Q: How does a small binder grip a helical surface where exposed aromatic and aliphatic side chains lie among charged ones? The target is a bacterial rubrerythrin diiron-binding domain-containing protein, and the binder has 63 residues.

Target: MNEQYLTLKDIFDACQEVELRVAKIYAKLALLLGSVDDRVERFWATMSTEEWQHHVLVDFGRNLCEQAFDINMQITDLPTSISIDRIRNGLAEHEHRLAEMNLTLNDAFKTAIEIESSEADQLFIYLTKKIKKAVQETGQTFLLGRLNRIGKEMQHHHKALVVATKRFSNDPDIVRSALSLTDDNR

Starting binder: MRSRASRASLFGVFTLEDLLEAIEQLGGKSPEDKAVVVVLYKVFAEDATPEEKAEAEEALKKI

A model of the two together, with the target as the first chain:
């Protein structure tokens, strides 16, 4: 897809789709792998719930942005490092693998590390900046606290994955990959 | 009318109203959608009152 013609609506559409697809992936991991250990189920369930909450936030933020902006406006400030097509293709590969029903816990951690190191988080953060502007223009100040905490929430989300990987994975290469999620360059 | 469920969810607190909204959006759909609802219920139920659990479980019967 040629991303130089993206509208704000296209970004919201993509982000809402991505957050829900990730919530579905993590929910499936909770149900497929949770019978082994309740702590494993709880970890994946919490990860899924956090992605669902991002989906809800984006959906509400879209309504605010429609009040504040022309949502069909062309976007010219999306970081060039972000490719919606790359995000979607990655998710499709993960979803296909999950449909084959042979995933191990180590496979699940590899999947989550790939998702969490993808551009999906950058897309979400970009969009929360637009939502913050809409909150300021519409006077919906009750949302500012949540928007100001998004960075910390995402750091906590990534740290939870690192902790779970260390606790439940016996593959040092996977643990090493998870540690890259807490790199300052993210 | 005020959307209390949406406001609580927007503060990052997962409430009964958030779960009921998820059931409405996802409950009649694919197995993958239903998996999210099941997982959300399990997280919700950890701190839920018996009344909240009963209401959530009644809603789940519809899917």
């Amino acid at each position: 897809m040629n991303e130089q013609y993206l509208t704000l609506k296209d970004i919201f559409d993509a982000c809402q789709e991505v957050e829900l697809r990730v919530a579905k992936i993590y929910a499936k991991l909770a149900l497929l792998l949770g019978s082994v250990d309740d702590r494993v189920e709880r970890f994946w369930a919490t990860m899924s719930t956090e992605e669902w909450q991002h989906h809800v936030l984006v959906d509400f933020g879209r309504n605010l942005c429609e009040q504040a902006f022309d949502i069909n406006m062309q976007i010219t400030d999306l970081p060039t490092s972000i490719s919606i097509d790359r995000i979607r293709n990655g998710l499709a590969e993960h979803e296909h693998r999950l449909a084959e029903m042979n995933l191990t816990l180590n496979d699940a951690f590899k999947t989550a590390i790939e998702i969490e190191s993808s551009e999906a988080d950058q897309l979400f953060i970009y969009l929360t900046k637009k939502i913050k502007k809409a909150v300021q223009e519409t006077g919906q100040t009750f949302l500012l606290g949540r928007l100001n905490r998004i960075g910390k929430e995402m750091q906590h989300h990534h740290k939870a994955l690192v902790v779970a990987t260390k606790r439940f994975s016996n593959d040092p290469d996977i643990v090493r990959s998870a540690l890259s999620l807490t790199d300052d360059n993210r | 009318m005020r959307s209390r469920a949406s406001r609580a969810s927007l503060f990052g607190v997962f409430t009964l109203e958030d779960l009921l909204e998820a059931i409405e959006q996802l409950g009649g759909k694919s197995p993958e959608d239903k998996a999210v609802v099941v997982v959300l219920y399990k997280v919700f139920a950890e701190d839920a009152t018996p009344e909240e659990k009963a209401e959530a479980e009644e809603a789940l019967k519809k899917i």

A: It has to cover the greasy patches while leaving polar groups with partners or water. All structures and outcomes here are computed, so each verdict reflects a predicted interface rather than an experiment.

Q: In the binder's second helix, L26 rests against target L20 and W52. Is predicted binding preserved, improved or reduced following L26Q?

A: Greatly reduced. Q26 keeps both neighbours and hydrogen-bonds to target K24, but binder F11 loses its packing with target F142. A polar amide probably suits this greasy spot poorly. The starting sequence remains the working design.

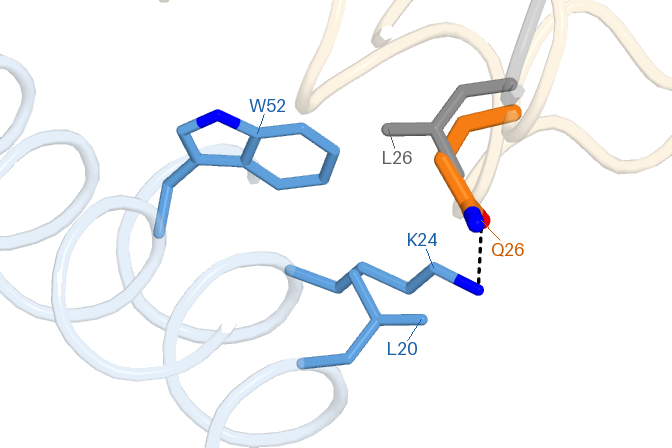
L26Q beside target L20, K24 and W52, with the old side chain gray, the new one orange and target residues blue. Dashes in these pictures mark polar contacts in a single prediction; some don't hold up in repeat predictions, and the text doesn't count them.

Q: Binder Q25, in helix 2, touches target W52, and L40, in helix 3, touches T49 and W52. Is Q25E+L40W a gain, a loss or neutral?

A: A predicted gain, and it becomes the working design. E25 keeps W52 and hydrogen-bonds to target H55. W40 adds target A23 and S48, hydrogen-bonding to the serine. The pose shifts: binder F11 gains target E50, H54 and E153, while L10 leaves L57, F60 and F142. The indole plausibly fills more space, but neither mutation is tested alone.

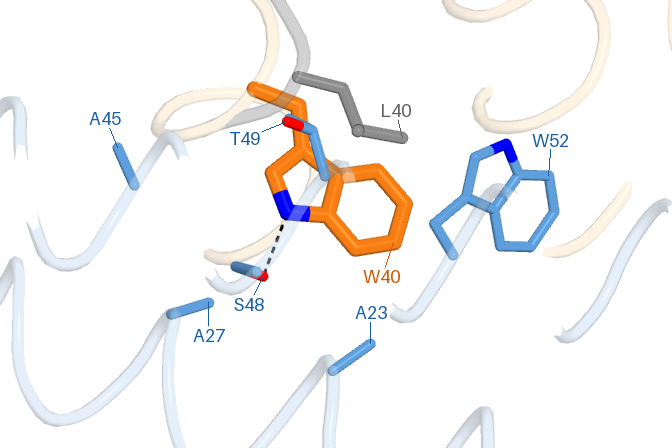
L40W among target A23, A27, A45, S48, T49 and W52.

Q: Binder A5, in helix 1, meets target F60 and F142, and loop residue L10 has a backbone hydrogen bond to target R146. Does A5F+L10A make the binder less effective?

A: No, it is modelled as equally effective, and is not kept. F5 lies against target V56 instead, and A10 only grazes Q53. Binder R7 picks up target F142, which may compensate.

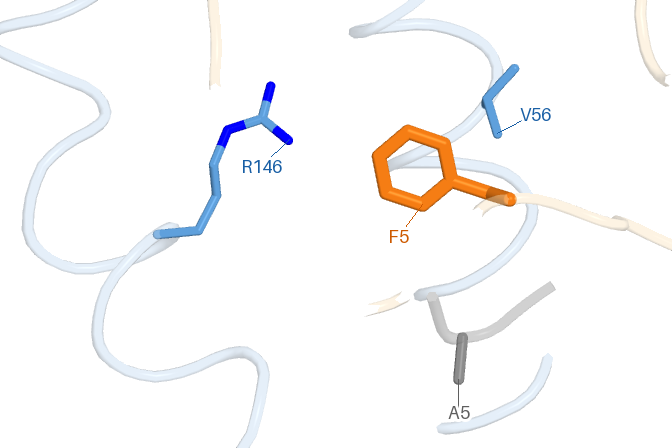
A5F near target V56 and R146, with the old binder laid onto the new pose.

Q: Does L10F, at that same backbone-bonded position, outperform the working design?

A: No, predicted performance is on par, so L10 stays. F10 retains the bond to target R146, which presumably needs no particular side chain.

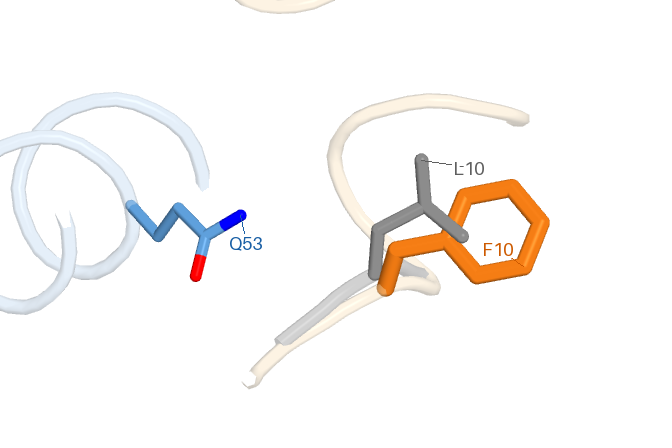
L10F beside target Q53.

Q: Tell me whether A5V, replacing the alanine against target F60 and F142, affects binding.

A: It doesn't appear to in the prediction. V5 touches only F60, suggesting that the F142 contact is dispensable here. A5 stays.

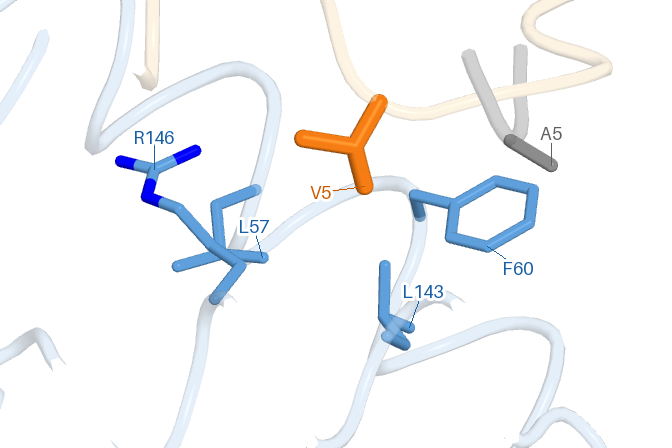
A5V near target L57, F60, L143 and R146, with the old binder overlaid on the new pose.

Q: Binder R4, in helix 1, forms a salt bridge with target D59 and leans on F60. Does R4H preserve, improve or reduce binding?

A: Computed binding is preserved, though H4 makes no lasting contact. That salt bridge seems to add little, and the working design is unchanged.

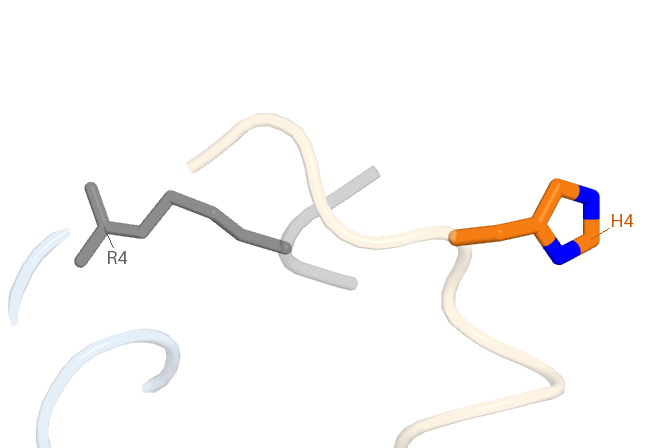
R4H, with the old binder laid onto the new pose and no target residue close enough to draw.

Q: Binder E21, in helix 2, lies against target W52. How would you label E21G?

A: Neutral for predicted binding, and not adopted. Glycine scarcely reaches W52, so this contact is probably peripheral.

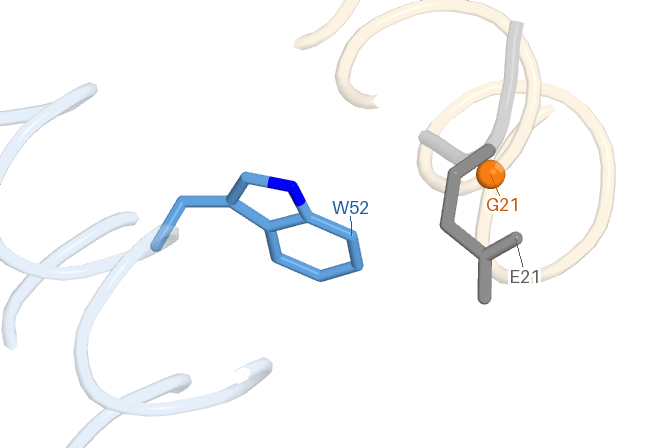
E21G beside target W52.

Q: Binder A8, in helix 1, touches target F60 and has a backbone hydrogen bond to R146. Does A8F render the binder less effective?

A: No, it is expected to bind equally well. F8 spreads across target V56, L57, F60, F142 and L143 but loses the hydrogen bond. The extra packing brings no evident benefit, and A8 stays.

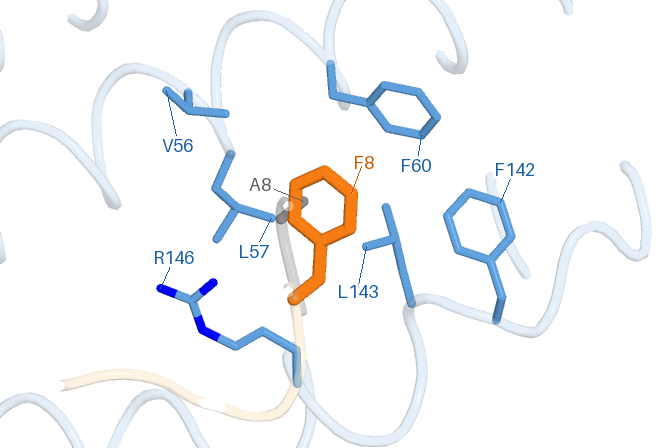
A8F among target V56, L57, F60, F142, L143 and R146, with the old binder overlaid on the new pose.

Q: Binder F14, in the loop, sits on target T49 and W52, while A35, in helix 3, just brushes L31. Is it correct that F14N+A35M outperforms the working design?

A: No, it is predicted to underperform and is dropped. M35 settles against L31, but N14 keeps only T49. Binder F11 also loses target E50 and H54, and G12 its backbone bond to Q53. Removing the ring may loosen the loop, though this step cannot separate the two mutations.

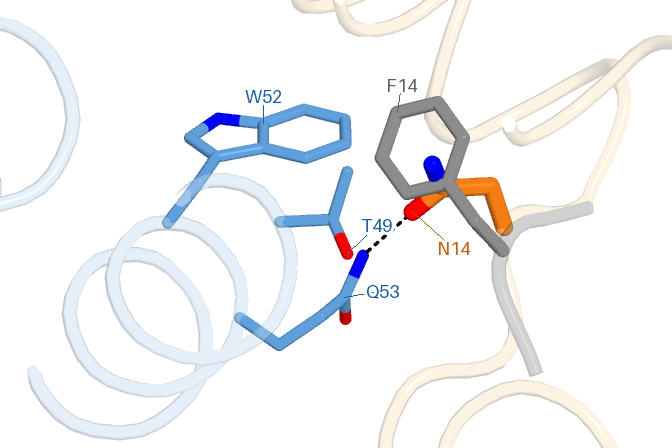
F14N beside target T49, W52 and Q53.

Q: Back at binder A5, next to target F60 and F142, does A5L affect binding?

A: Not appreciably, as modelled. L5 keeps only F60, while binder M1 and R2 reach target E66 and D59. Extra bulk here seems tolerated but unrewarded, so alanine remains.

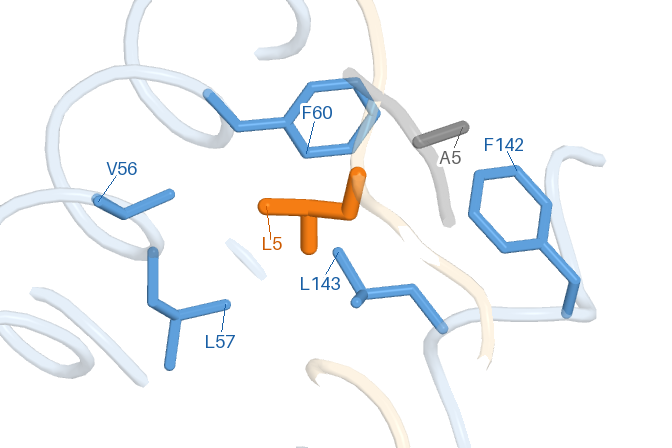
A5L near target V56, L57, F60, F142 and L143.

Q: Binder A22, in helix 2, contacts target W52. Is binding preserved, improved or reduced after A22S?

A: Preserved, by prediction. Serine still meets W52, probably because it is nearly as small. It is not carried forward.

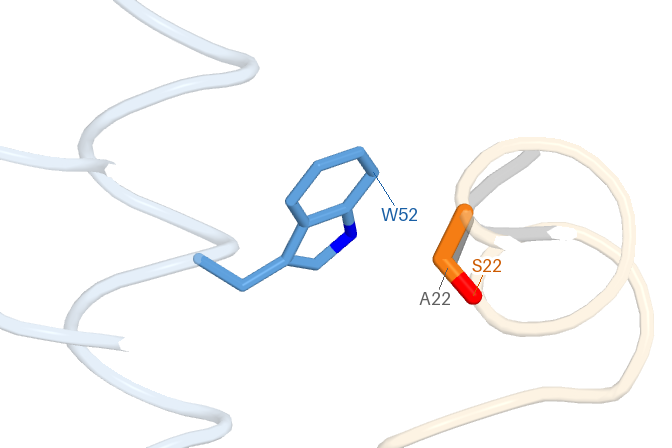
A22S beside target W52.

Q: Is A8M, at the alanine contacting target F60 and R146, a gain, a loss or neutral?

A: Computed as neutral, and not kept. M8 holds both contacts and adds target V56, again suggesting that more packing from this position counts for little.

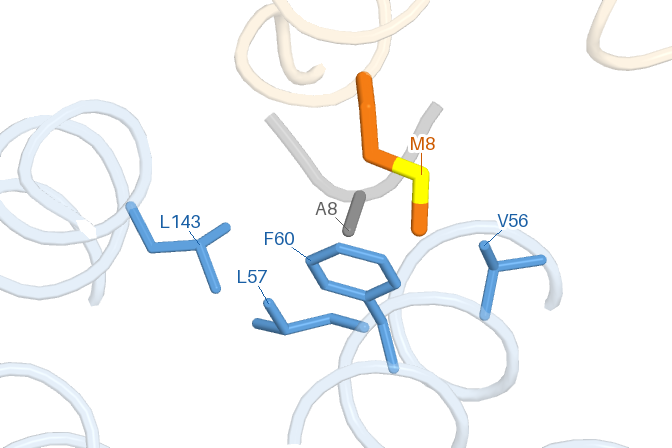
A8M near target V56, L57, F60 and L143.

Q: A8E+A35D puts acids at that same alanine and at the one skimming target L31. Does it make the binder less effective?

A: No, predicted binding is about equal. E8 has no persistent contact, and D35 rests against L31. Both charges may stay within reach of water. The alanines remain.

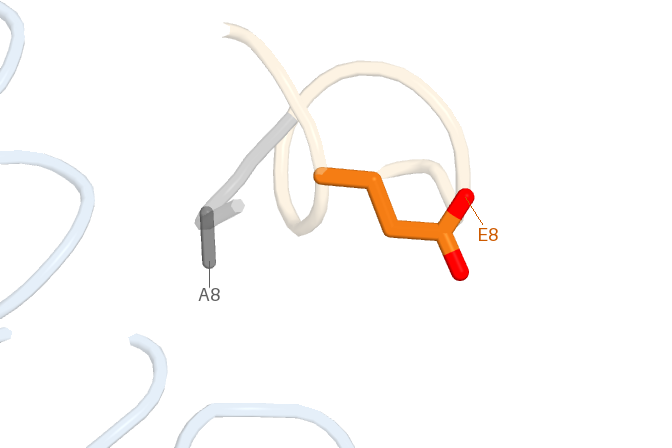
A8E, with the old binder overlaid on the new pose and no target residue near enough to show.

Q: In the working design, binder L26 touches target L20. Does L26M outperform it?

A: No, they are modelled as on par, so leucine stays. M26 lies along target K24 instead. Given the glutamine result, nonpolar character may matter more than shape, although that step came before the pose shifted.

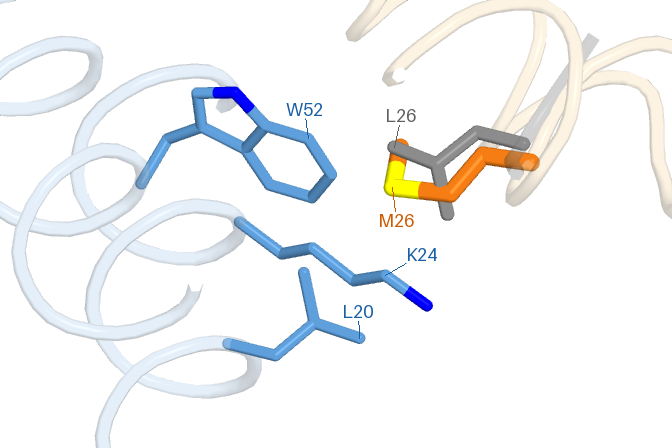
L26M beside target L20, K24 and W52.

Q: Binder R7, in helix 1, has no stable partner on the target. Tell me whether R7A affects binding.

A: It seems to: predicted binding improves, and this becomes the working design. A7 nestles against target F60 and makes a backbone hydrogen bond to R146. Binder M1 gains target N63, and R2 gains W52 and H55, while binder D18 and E21 lose Q53 and W52, respectively. Removing a long, charged side chain may let this end of the binder settle closer.

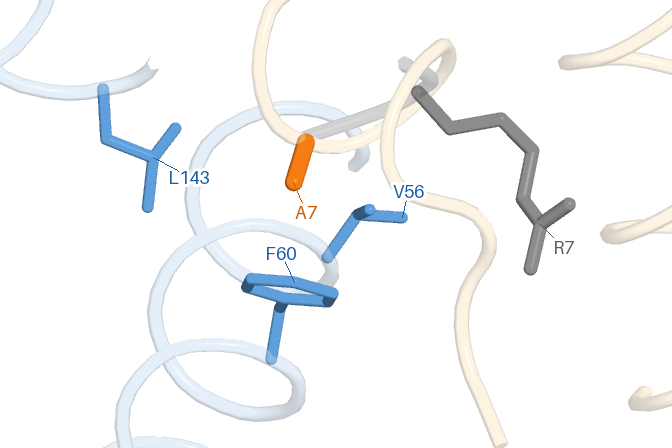
R7A near target V56, F60 and L143.

Q: Which design is best overall?

A: The one carrying R7A+Q25E+L40W. It is predicted to bind better than the start, with a confidently modelled interface.

Final binder: MRSRASAASLFGVFTLEDLLEAIEELGGKSPEDKAVVVVWYKVFAEDATPEEKAEAEEALKKI

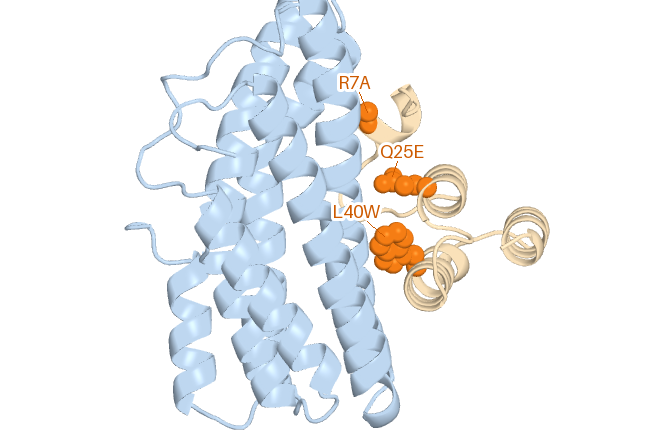
The final complex, with the target pale blue, the binder pale orange and the side chains changed from the start as orange spheres.

Q: What does this target want from a binder?

A: The predictions favor nonpolar cover around target T49 and W52, supplied by binder F14, A22, W40 and V43, with V36 and V39 extending it toward target A27 and L31. They favor W40 and E25 as a pair, hydrogen-bonded to target S48 and H55. The loop lays F11 against target H54 and offers its backbone to Q53. Binder D33, K42 and E46 form salt bridges with target K24, E41 and R42, though no step tests them.

Binder position 26 appears to need a nonpolar side chain, such as leucine or methionine, and position 7 does better with alanine than arginine. The predictions argue against glutamine at 26 and the F14N+A35M pair, and give no reason to enlarge positions 5, 8 or 10.